Client: Which surface of the target does the binder cover?

Consultant: The target is a Dabb family protein from Methylothermaceae. The binder, a nanobody, covers a helical face and the neighbouring strand, where hydrophobic side chains lie among arginines.

Client: These are the sequences, numbered sequentially rather than by an antibody scheme.

Target: MKYWLLVSWLFFCGAAMAGDLERPGRVKHVVLIQLKNPEDLGRFMGLSKRLVKLPGVVRYSIGPTVPKEDERKEGFDVGVVVTLENRQALYDYLRHPRHQEIIEAMRPLVARIEVFDFVTH

Starting binder: QVQLVESGGALVQPGGSLRLSCAASGFSISLYDGRWYRQAPGKEREWVAGMNAFLLSESYEDSVKGRFTISRDDARNTVYLQMNSLKPEDTAVYYCNVDFAGDYWGQGTQVTVSS

Co-folded model of the target and the binder:
């Protein structure tokens, strides 16, 4: 019994996983941020993680932009992708009191912001 | 149900002023970028002005800069377009727009600038 479980674990480690389409009807809330001061990245990301547990959030992805040495110096610094259950969940997320509080704290750190929302499939 | 209703369009003489209103219902206008577009007869709809929901910054098409001002009243759930120094080329149907996982548009309000 004990040895069978160990063999099962070993077989799992070698598998490569292929990508799959996310189920239809979710909303991707895509946000691109340019910070006023690049050293505020840690502070911005710290504020952002307080949004992760809000109702209706399926997934929250945030990170620095992949470096491009030949890009314009005024490019975006941070990417955010929030996956919401549906359109109503996005609306409830945006109007949530904690979201409002965090946005107010983020605003003075941000020079530019672009938002792009789409529905899967 | 999301709805946008424009009002305030009129016939005015060159040099005149108008204030357009876009009343929103079914959602909070403050959560999304507010935008104004216009469409002159026989032309494509063109962007005029926008307000960023997060930064609260304003942006304008070059031909209206300094003459038009976009604003928002969250208590009334309404976006405004103040249009000053109106010219005949400003004659168009003006549309309010909000983009939330799909475009929402009002029915438009006619602005005519003529002697």
């Amino acid at each position: 019994m004990k040895y069978w479980l160990l063999v099962s674990w070993l077989f799992f480690c070698g598998a490569a996983m292929a990508g799959d389409l996310e189920r239809p009807g979710r909303v991707k809330h895509v946000v691109l941020i340019q910070l006023k001061n690049p050293e505020d990245l840690g502070r911005f990301m710290g504020l952002s993680k307080r949004l992760v547990k809000l109702p209706g959030v399926v997934r929250y992805s945030i990170g620095p932009t992949v470096p491009k040495e030949d890009e314009r110096k005024e490019g975006f610094d941070v990417g955010v992708v929030v996956t919401l259950e549906n359109r109503q969940a996005l609306y409830d997320y945006l109007r949530h009191p904690r979201h409002q509080e965090i946005i107010e704290a983020m605003r003075p750190l941000v020079a530019r912001i672009e938002v792009f929302d789409f529905v899967t499939h | 149900q999301v709805q946008l209703v424009e009002s305030g369009g009129a016939l005015v003489q060159p040099g005149g002023s108008l204030r357009l209103s876009c009343a929103a219902s079914g959602f909070s206008i403050s959560l999304y970028d507010g935008r104004w577009y216009r469409q002159a007869p026989g032309k494509e709809r063109e962007w005029v002005a926008g307000m960023n929901a997060f930064l609260l910054s304003e942006s304008y098409e070059d031909s209206v800069k300094g003459r038009f001002t976009i604003s928002r009243d969250d208590a009334r759930n309404t976006v405004y377009l103040q249009m000053n120094s109106l010219k005949p080329e400003d004659t168009a149907v003006y549309y309010c727009n909000v983009d939330f996982a799909g475009d929402y548009w009002g029915q438009g309000t006619q602005v005519t600038v003529s002697s």

Consultant: All structures and outcomes here are predicted, not measured. Each variant mutates the binder and is compared with the template, the best design so far.

Client: What happens with glycine in place of Leu31, alanine in place of Phe54 and glycine in place of Phe100?

Consultant: The modelled interface deteriorates sharply, and no reliable pose emerges. In the template, CDR1's Leu31 rests on target Tyr91, Leu94 and Arg95, while CDR2's Phe54 covers Ile103, Met106, Arg107, Val110 and Ile113. CDR3's Phe100 only grazes the target. Stripping away so much hydrophobic surface probably explains the loss.

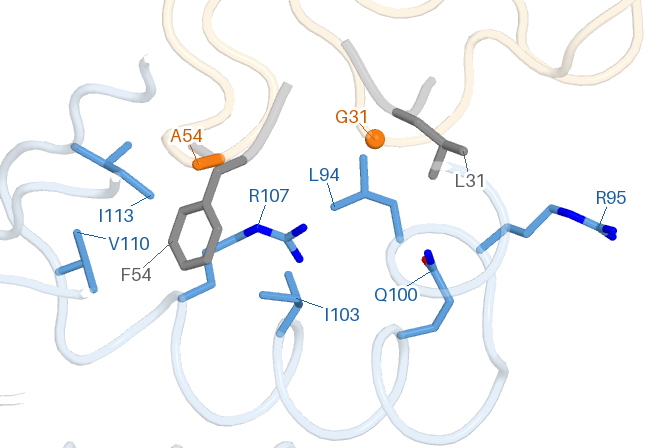
Alanine in place of Phe54 and glycine in place of Leu31, overlaid on the template's pose near Leu94 and Ile103, with old side chains gray, new ones orange and target residues blue. These views use one predicted model apiece and draw its polar contacts as dashes; a bond that most other predictions lack is treated as absent in the text.

Client: Aspartate in place of Phe27?

Consultant: This mutation alone is predicted to impair binding severely. The CDR1 ring lies against target Tyr91, and without it the binder has no dependable placement. A small, charged side chain presumably cannot supply that aromatic packing.

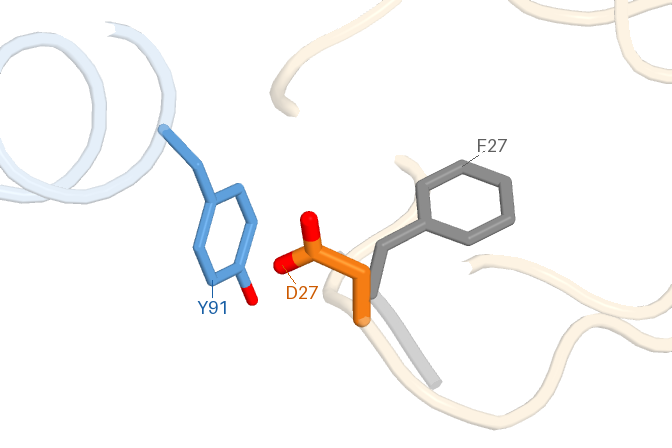
Aspartate in place of Phe27, overlaid on the template's pose beside target Tyr91.

Client: Isoleucine in place of Leu31, serine in place of Phe54 and glutamate in place of Ala101?

Consultant: Expect much reduced affinity, with the pose uncertain. Serine seems poorly suited to the hydrophobic patch under Phe54, though the other mutations may contribute, including the new charge where CDR3 meets target Arg87.

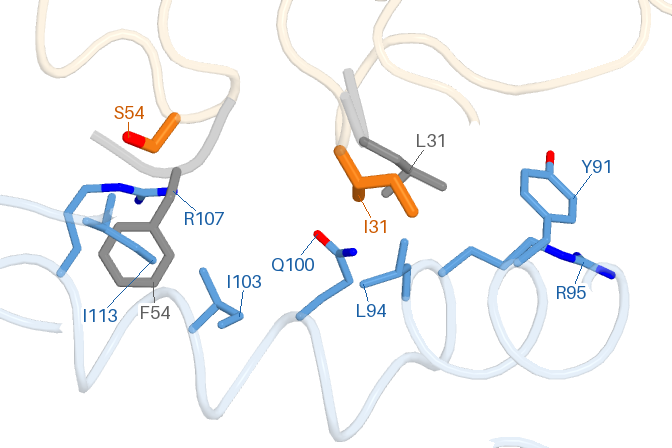
Serine in place of Phe54 and isoleucine in place of Leu31, overlaid on the template's pose near target Leu94 and Ile113.

Client: Aspartate in place of Ser28 and arginine in place of Leu56?

Consultant: The pair is predicted to improve binding and becomes the template. Asp28 keeps the backbone hydrogen bond to target Tyr91 and adds packing against it. Arg56 still leans on target Arg107, despite their like charges, and gains a salt bridge to Glu104. Either mutation could be responsible.

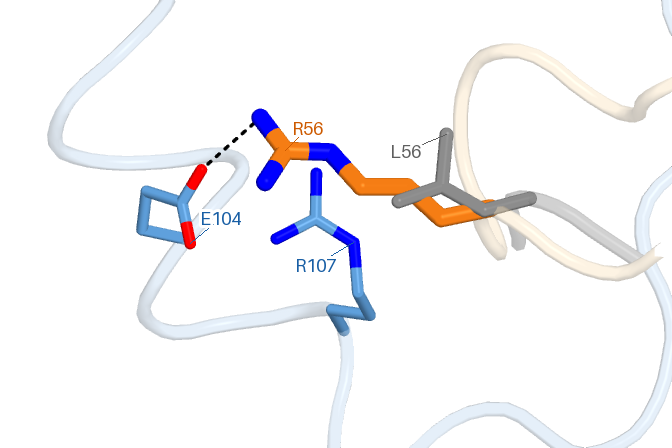
Arginine in place of Leu56, with target Glu104 and Arg107.

Client: Alanine in place of Leu31 and tryptophan in place of Asn52?

Consultant: The modelled interface deteriorates greatly, leaving no trustworthy pose. Alanine offers the target helix less surface, and tryptophan may crowd a CDR2 position where asparagine merely brushes target Ile113.

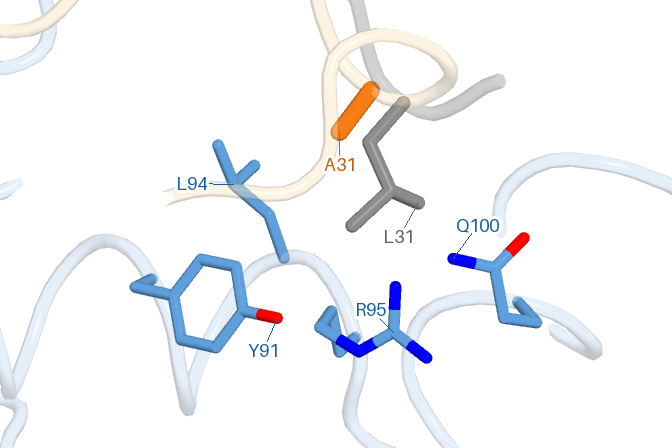
Alanine in place of Leu31, with target Tyr91, Leu94 and Arg95.

Client: Glutamine in place of Leu31, tyrosine in place of Phe54 and glutamate in place of Arg56?

Consultant: These are expected to reduce affinity drastically, and the binder's position becomes unclear. Two hydrophobic contacts turn more polar, and the salt bridge partner of target Glu104 turns negative. Any of these could hurt.

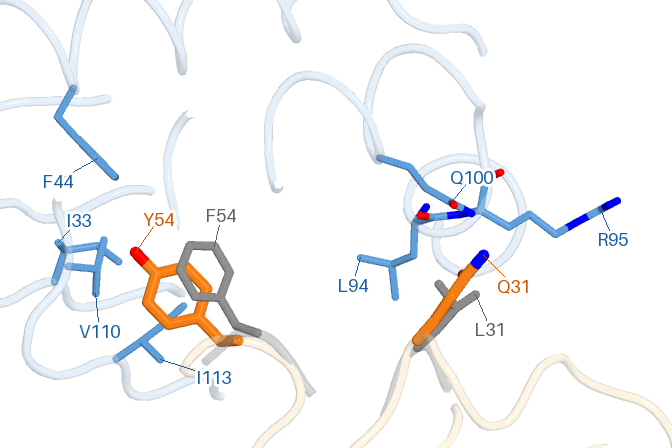
Tyrosine in place of Phe54 and glutamine in place of Leu31, overlaid on the template's pose near target Leu94 and Ile113.

Client: Isoleucine in place of Leu31, threonine in place of Glu58 and leucine in place of Ala101?

Consultant: Predicted binding is essentially unchanged, so the template stays. Ile31 keeps leucine's partners, and position 58 makes no lasting contact either way. Leu101 reaches beyond target Arg87 to Val27, Leu90 and Asp117, yet this combination gains nothing overall.

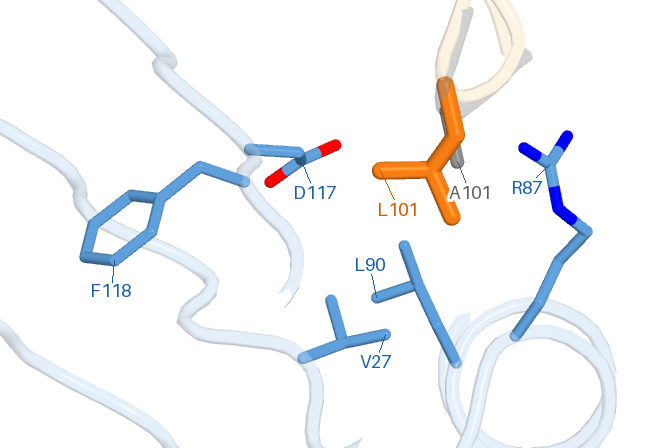
Leucine in place of Ala101, with target Val27, Arg87, Leu90 and Asp117.

Client: Isoleucine in place of Asp28, tyrosine in place of Leu55 and glutamine in place of Arg56?

Consultant: They are predicted to impair binding heavily, with no convincing pose. The salt bridge is gone, and tyrosine may be too bulky where Leu55 fits against target Val110 and Ile113. The part played by Ile28 is unclear.

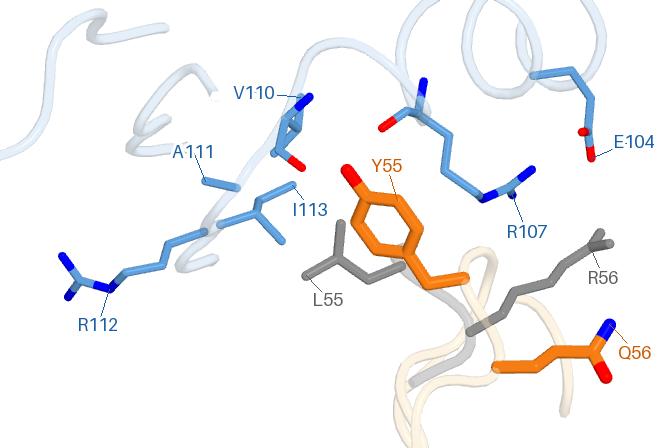
Tyrosine in place of Leu55 and glutamine in place of Arg56, overlaid on the template's pose near target Glu104, Val110 and Ile113.

Client: Isoleucine in place of Tyr32?

Consultant: The modelled interface improves, and this variant is the new template. Tyrosine sits against target Tyr91 and Leu94, whereas isoleucine scarcely reaches Leu94. Meanwhile, the binder's Phe100 gains contact with target Leu90, so removing the CDR1 ring may let CDR3 settle closer.

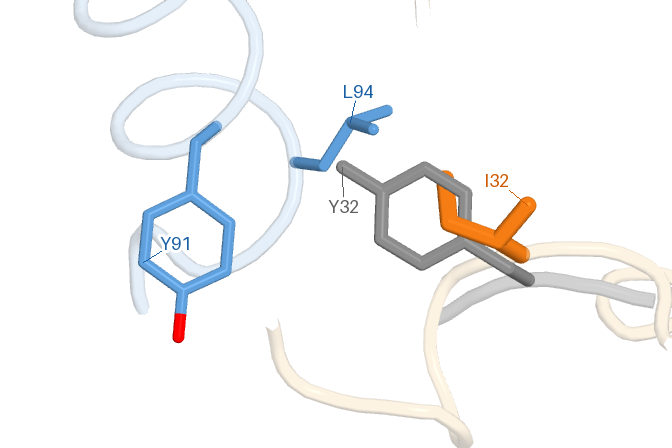
Isoleucine in place of Tyr32, with target Tyr91 and Leu94.

Client: Valine in place of Asp28 and tryptophan in place of Arg56?

Consultant: Together they are expected to reduce affinity. Val28 makes a backbone hydrogen bond to target Tyr91 but lacks aspartate's packing. Trp56 lies on target Arg107 without bridging to Glu104. Either loss might matter.

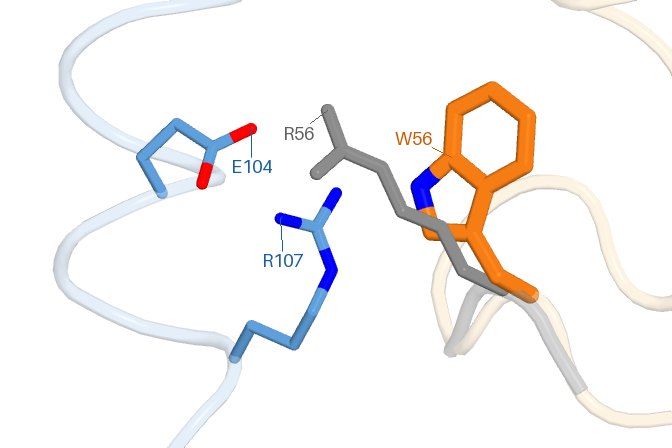
Tryptophan in place of Arg56, with target Glu104 and Arg107.

Client: Phenylalanine in place of Leu31, serine in place of Ala53 and tyrosine in place of Phe54?

Consultant: The modelled interface deteriorates markedly. Phe31 trades target Tyr91 for Gln100, Tyr54 loses Met106, and position 53 still only skims Arg107. Both larger side chains appear to fit less well, though their effects cannot be separated.

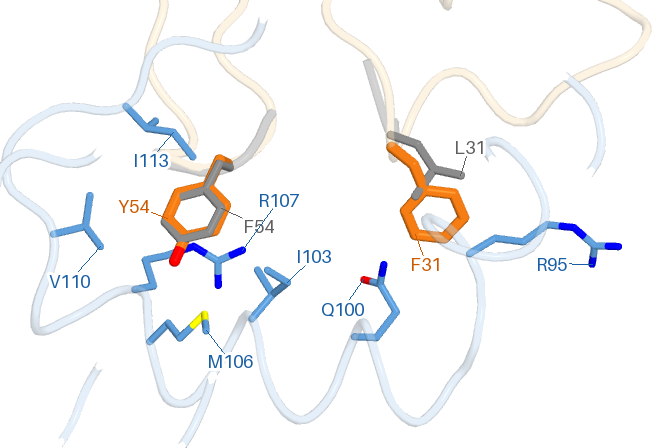
Tyrosine in place of Phe54 and phenylalanine in place of Leu31, with target Gln100, Met106 and Ile113.

Client: Proline in place of Asp28, methionine in place of Phe54 and proline in place of Leu55?

Consultant: This set is predicted to impair binding badly, and no pose is credible. Prolines restrict the backbone and may distort both loops, while flexible methionine may cover the target's Ile103 patch less well than a flat ring.

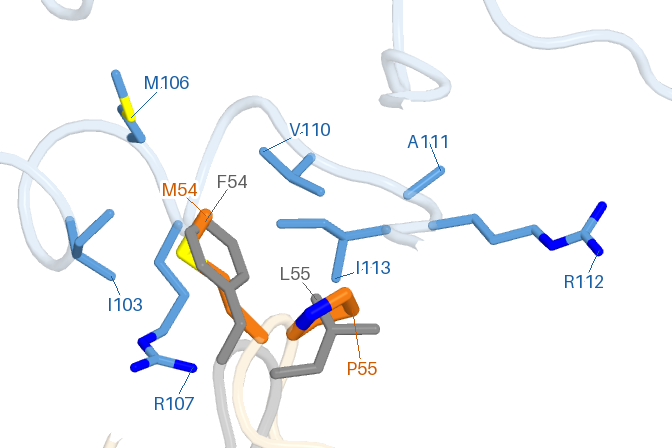
Methionine in place of Phe54 and proline in place of Leu55, with target Ile103, Val110 and Ile113.

Client: Valine in place of Leu31, leucine in place of Arg56 and leucine in place of Ala101?

Consultant: This combination is expected to enhance affinity and takes over as template. Val31 keeps the same helix contacts. Leu56 gives up the salt bridge, evidently dispensable here, but also removes the like charge beside target Arg107. Leu101 retains target Val27 and Arg87 and adds Leu90, Asp117, Phe118 and Val119. That wider packing plausibly helps, but the earlier Leu101 variant shows no gain, so context seems to matter.

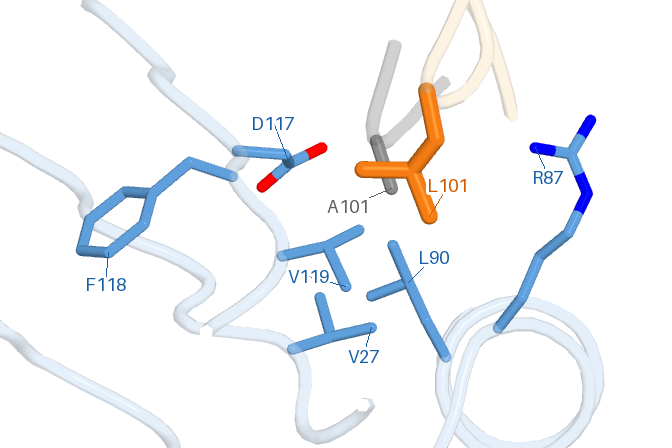
Leucine in place of Ala101, with target Val27, Leu90, Phe118 and Val119.

Client: Isoleucine in place of Val31, glutamine in place of Asn52 and asparagine in place of Phe54?

Consultant: Affinity is expected to fall steeply. Ile31 preserves its contacts, and Gln52 gains a hydrogen bond to the backbone of target Ile113. Asn54 keeps the backbone bond to Arg107 but abandons Ile103, Met106 and Val110, suggesting that hydrogen bonds cannot make up for this packing.

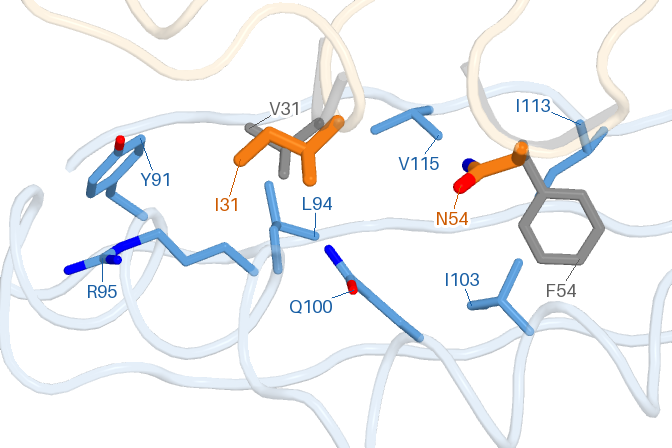
Asparagine in place of Phe54 and isoleucine in place of Val31, with target Leu94, Ile103 and Ile113.

Client: Glycine in place of Phe54, phenylalanine in place of Leu56 and valine in place of Leu101?

Consultant: The modelled interface deteriorates so far that no pose can be trusted. Glycine removes the CDR2 ring, and the shorter valine may not reach the target strand around Phe118. The effect of Phe56 is unknown.

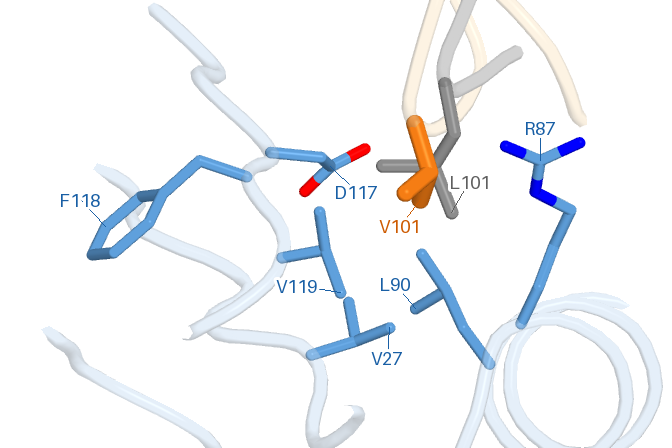
Valine in place of Leu101, with target Arg87, Leu90 and Phe118.

Client: Phenylalanine in place of Asp28 and asparagine in place of Leu55?

Consultant: These are predicted to impair binding greatly, again without a settled pose. A ring may crowd target Tyr91, and polar asparagine is probably a poor partner for Val110 and Ile113.

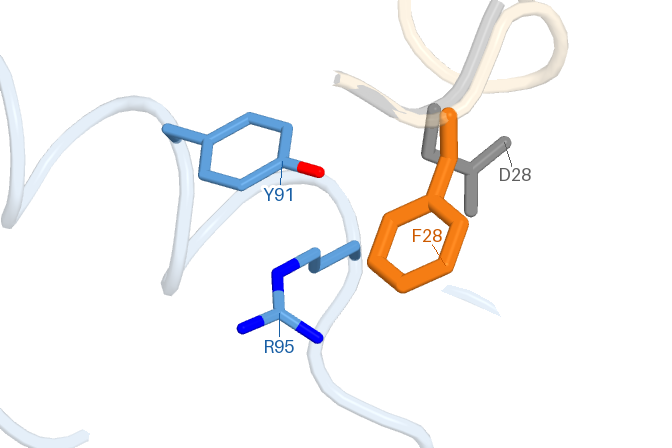
Phenylalanine in place of Asp28, overlaid on the template's pose near target Tyr91 and Arg95.

Client: Isoleucine in place of Phe100?

Consultant: It is expected to reduce affinity. Phe100 now nestles against target Arg87, Leu90 and Tyr91, with a backbone hydrogen bond to Arg87. Isoleucine keeps only a glancing contact with Arg87, so being hydrophobic is apparently not enough.

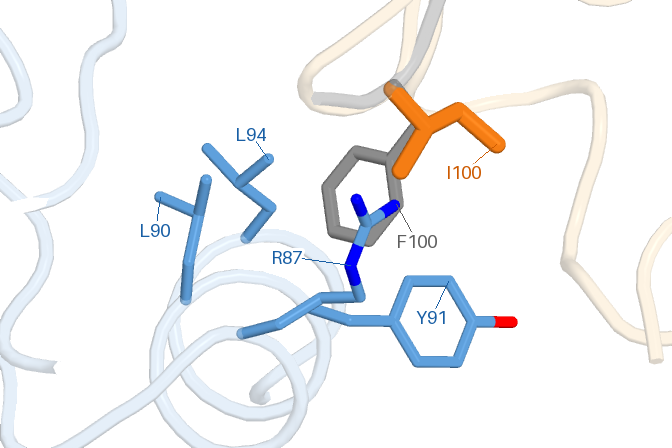
Isoleucine in place of Phe100, with target Arg87, Leu90 and Tyr91.

Client: Lysine in place of Phe100?

Consultant: The modelled interface deteriorates sharply. Lysine forms a salt bridge to target Asp117 but loses the ring's packing. The binder's Ile32 and Leu101 pick up target Tyr91, while Asp28 stops packing on it and Leu101 slips off Val27 and Arg87. The charge pair seems to come at the cost of the surrounding fit.

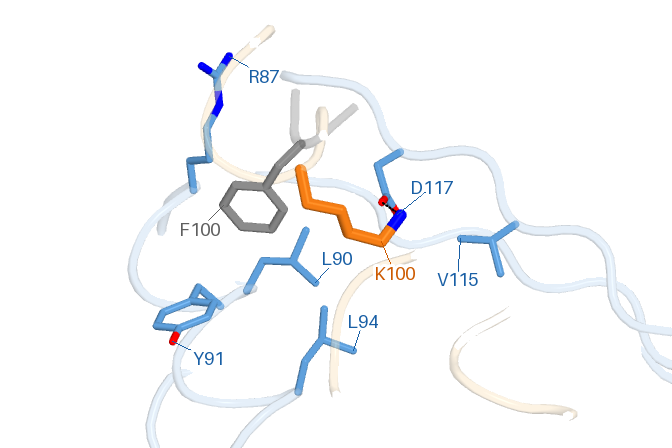
Lysine in place of Phe100, with target Arg87, Tyr91 and Asp117.

Client: Which design is best overall?

Consultant: The one with aspartate in place of Ser28, valine in place of Leu31, isoleucine in place of Tyr32 and leucine in place of Ala101, with position 56 back to leucine. Its modelled interface is confident and greatly improved over the start.

Final binder: QVQLVESGGALVQPGGSLRLSCAASGFDISVIDGRWYRQAPGKEREWVAGMNAFLLSESYEDSVKGRFTISRDDARNTVYLQMNSLKPEDTAVYYCNVDFLGDYWGQGTQVTVSS

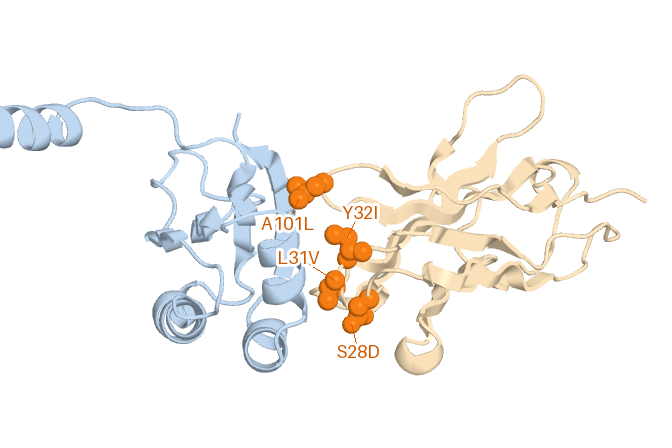
The final complex, with the target pale blue, the binder pale orange and side chains that differ from the start as orange spheres.

Client: What does this target want from a binder?

Consultant: The predictions favor hydrophobic packing in three areas. Around target Tyr91 and Leu94, they favor the binder's Phe27, a medium aliphatic side chain at 31, isoleucine over tyrosine at 32, and possibly Asp28. On the patch from target Ile103 to Ile113, they favor Phe54 flanked by Leu55 and Leu56. Around target Arg87 and Leu90, they favor the ring of Phe100, with Leu101 reaching toward the strand.

They disfavor a negative charge at 27 and trading the ring at 100 for a salt bridge. Replacing Phe54 or Leu55, or putting a tiny, polar or aromatic residue at 31, also looks costly, though those mutations always come with others.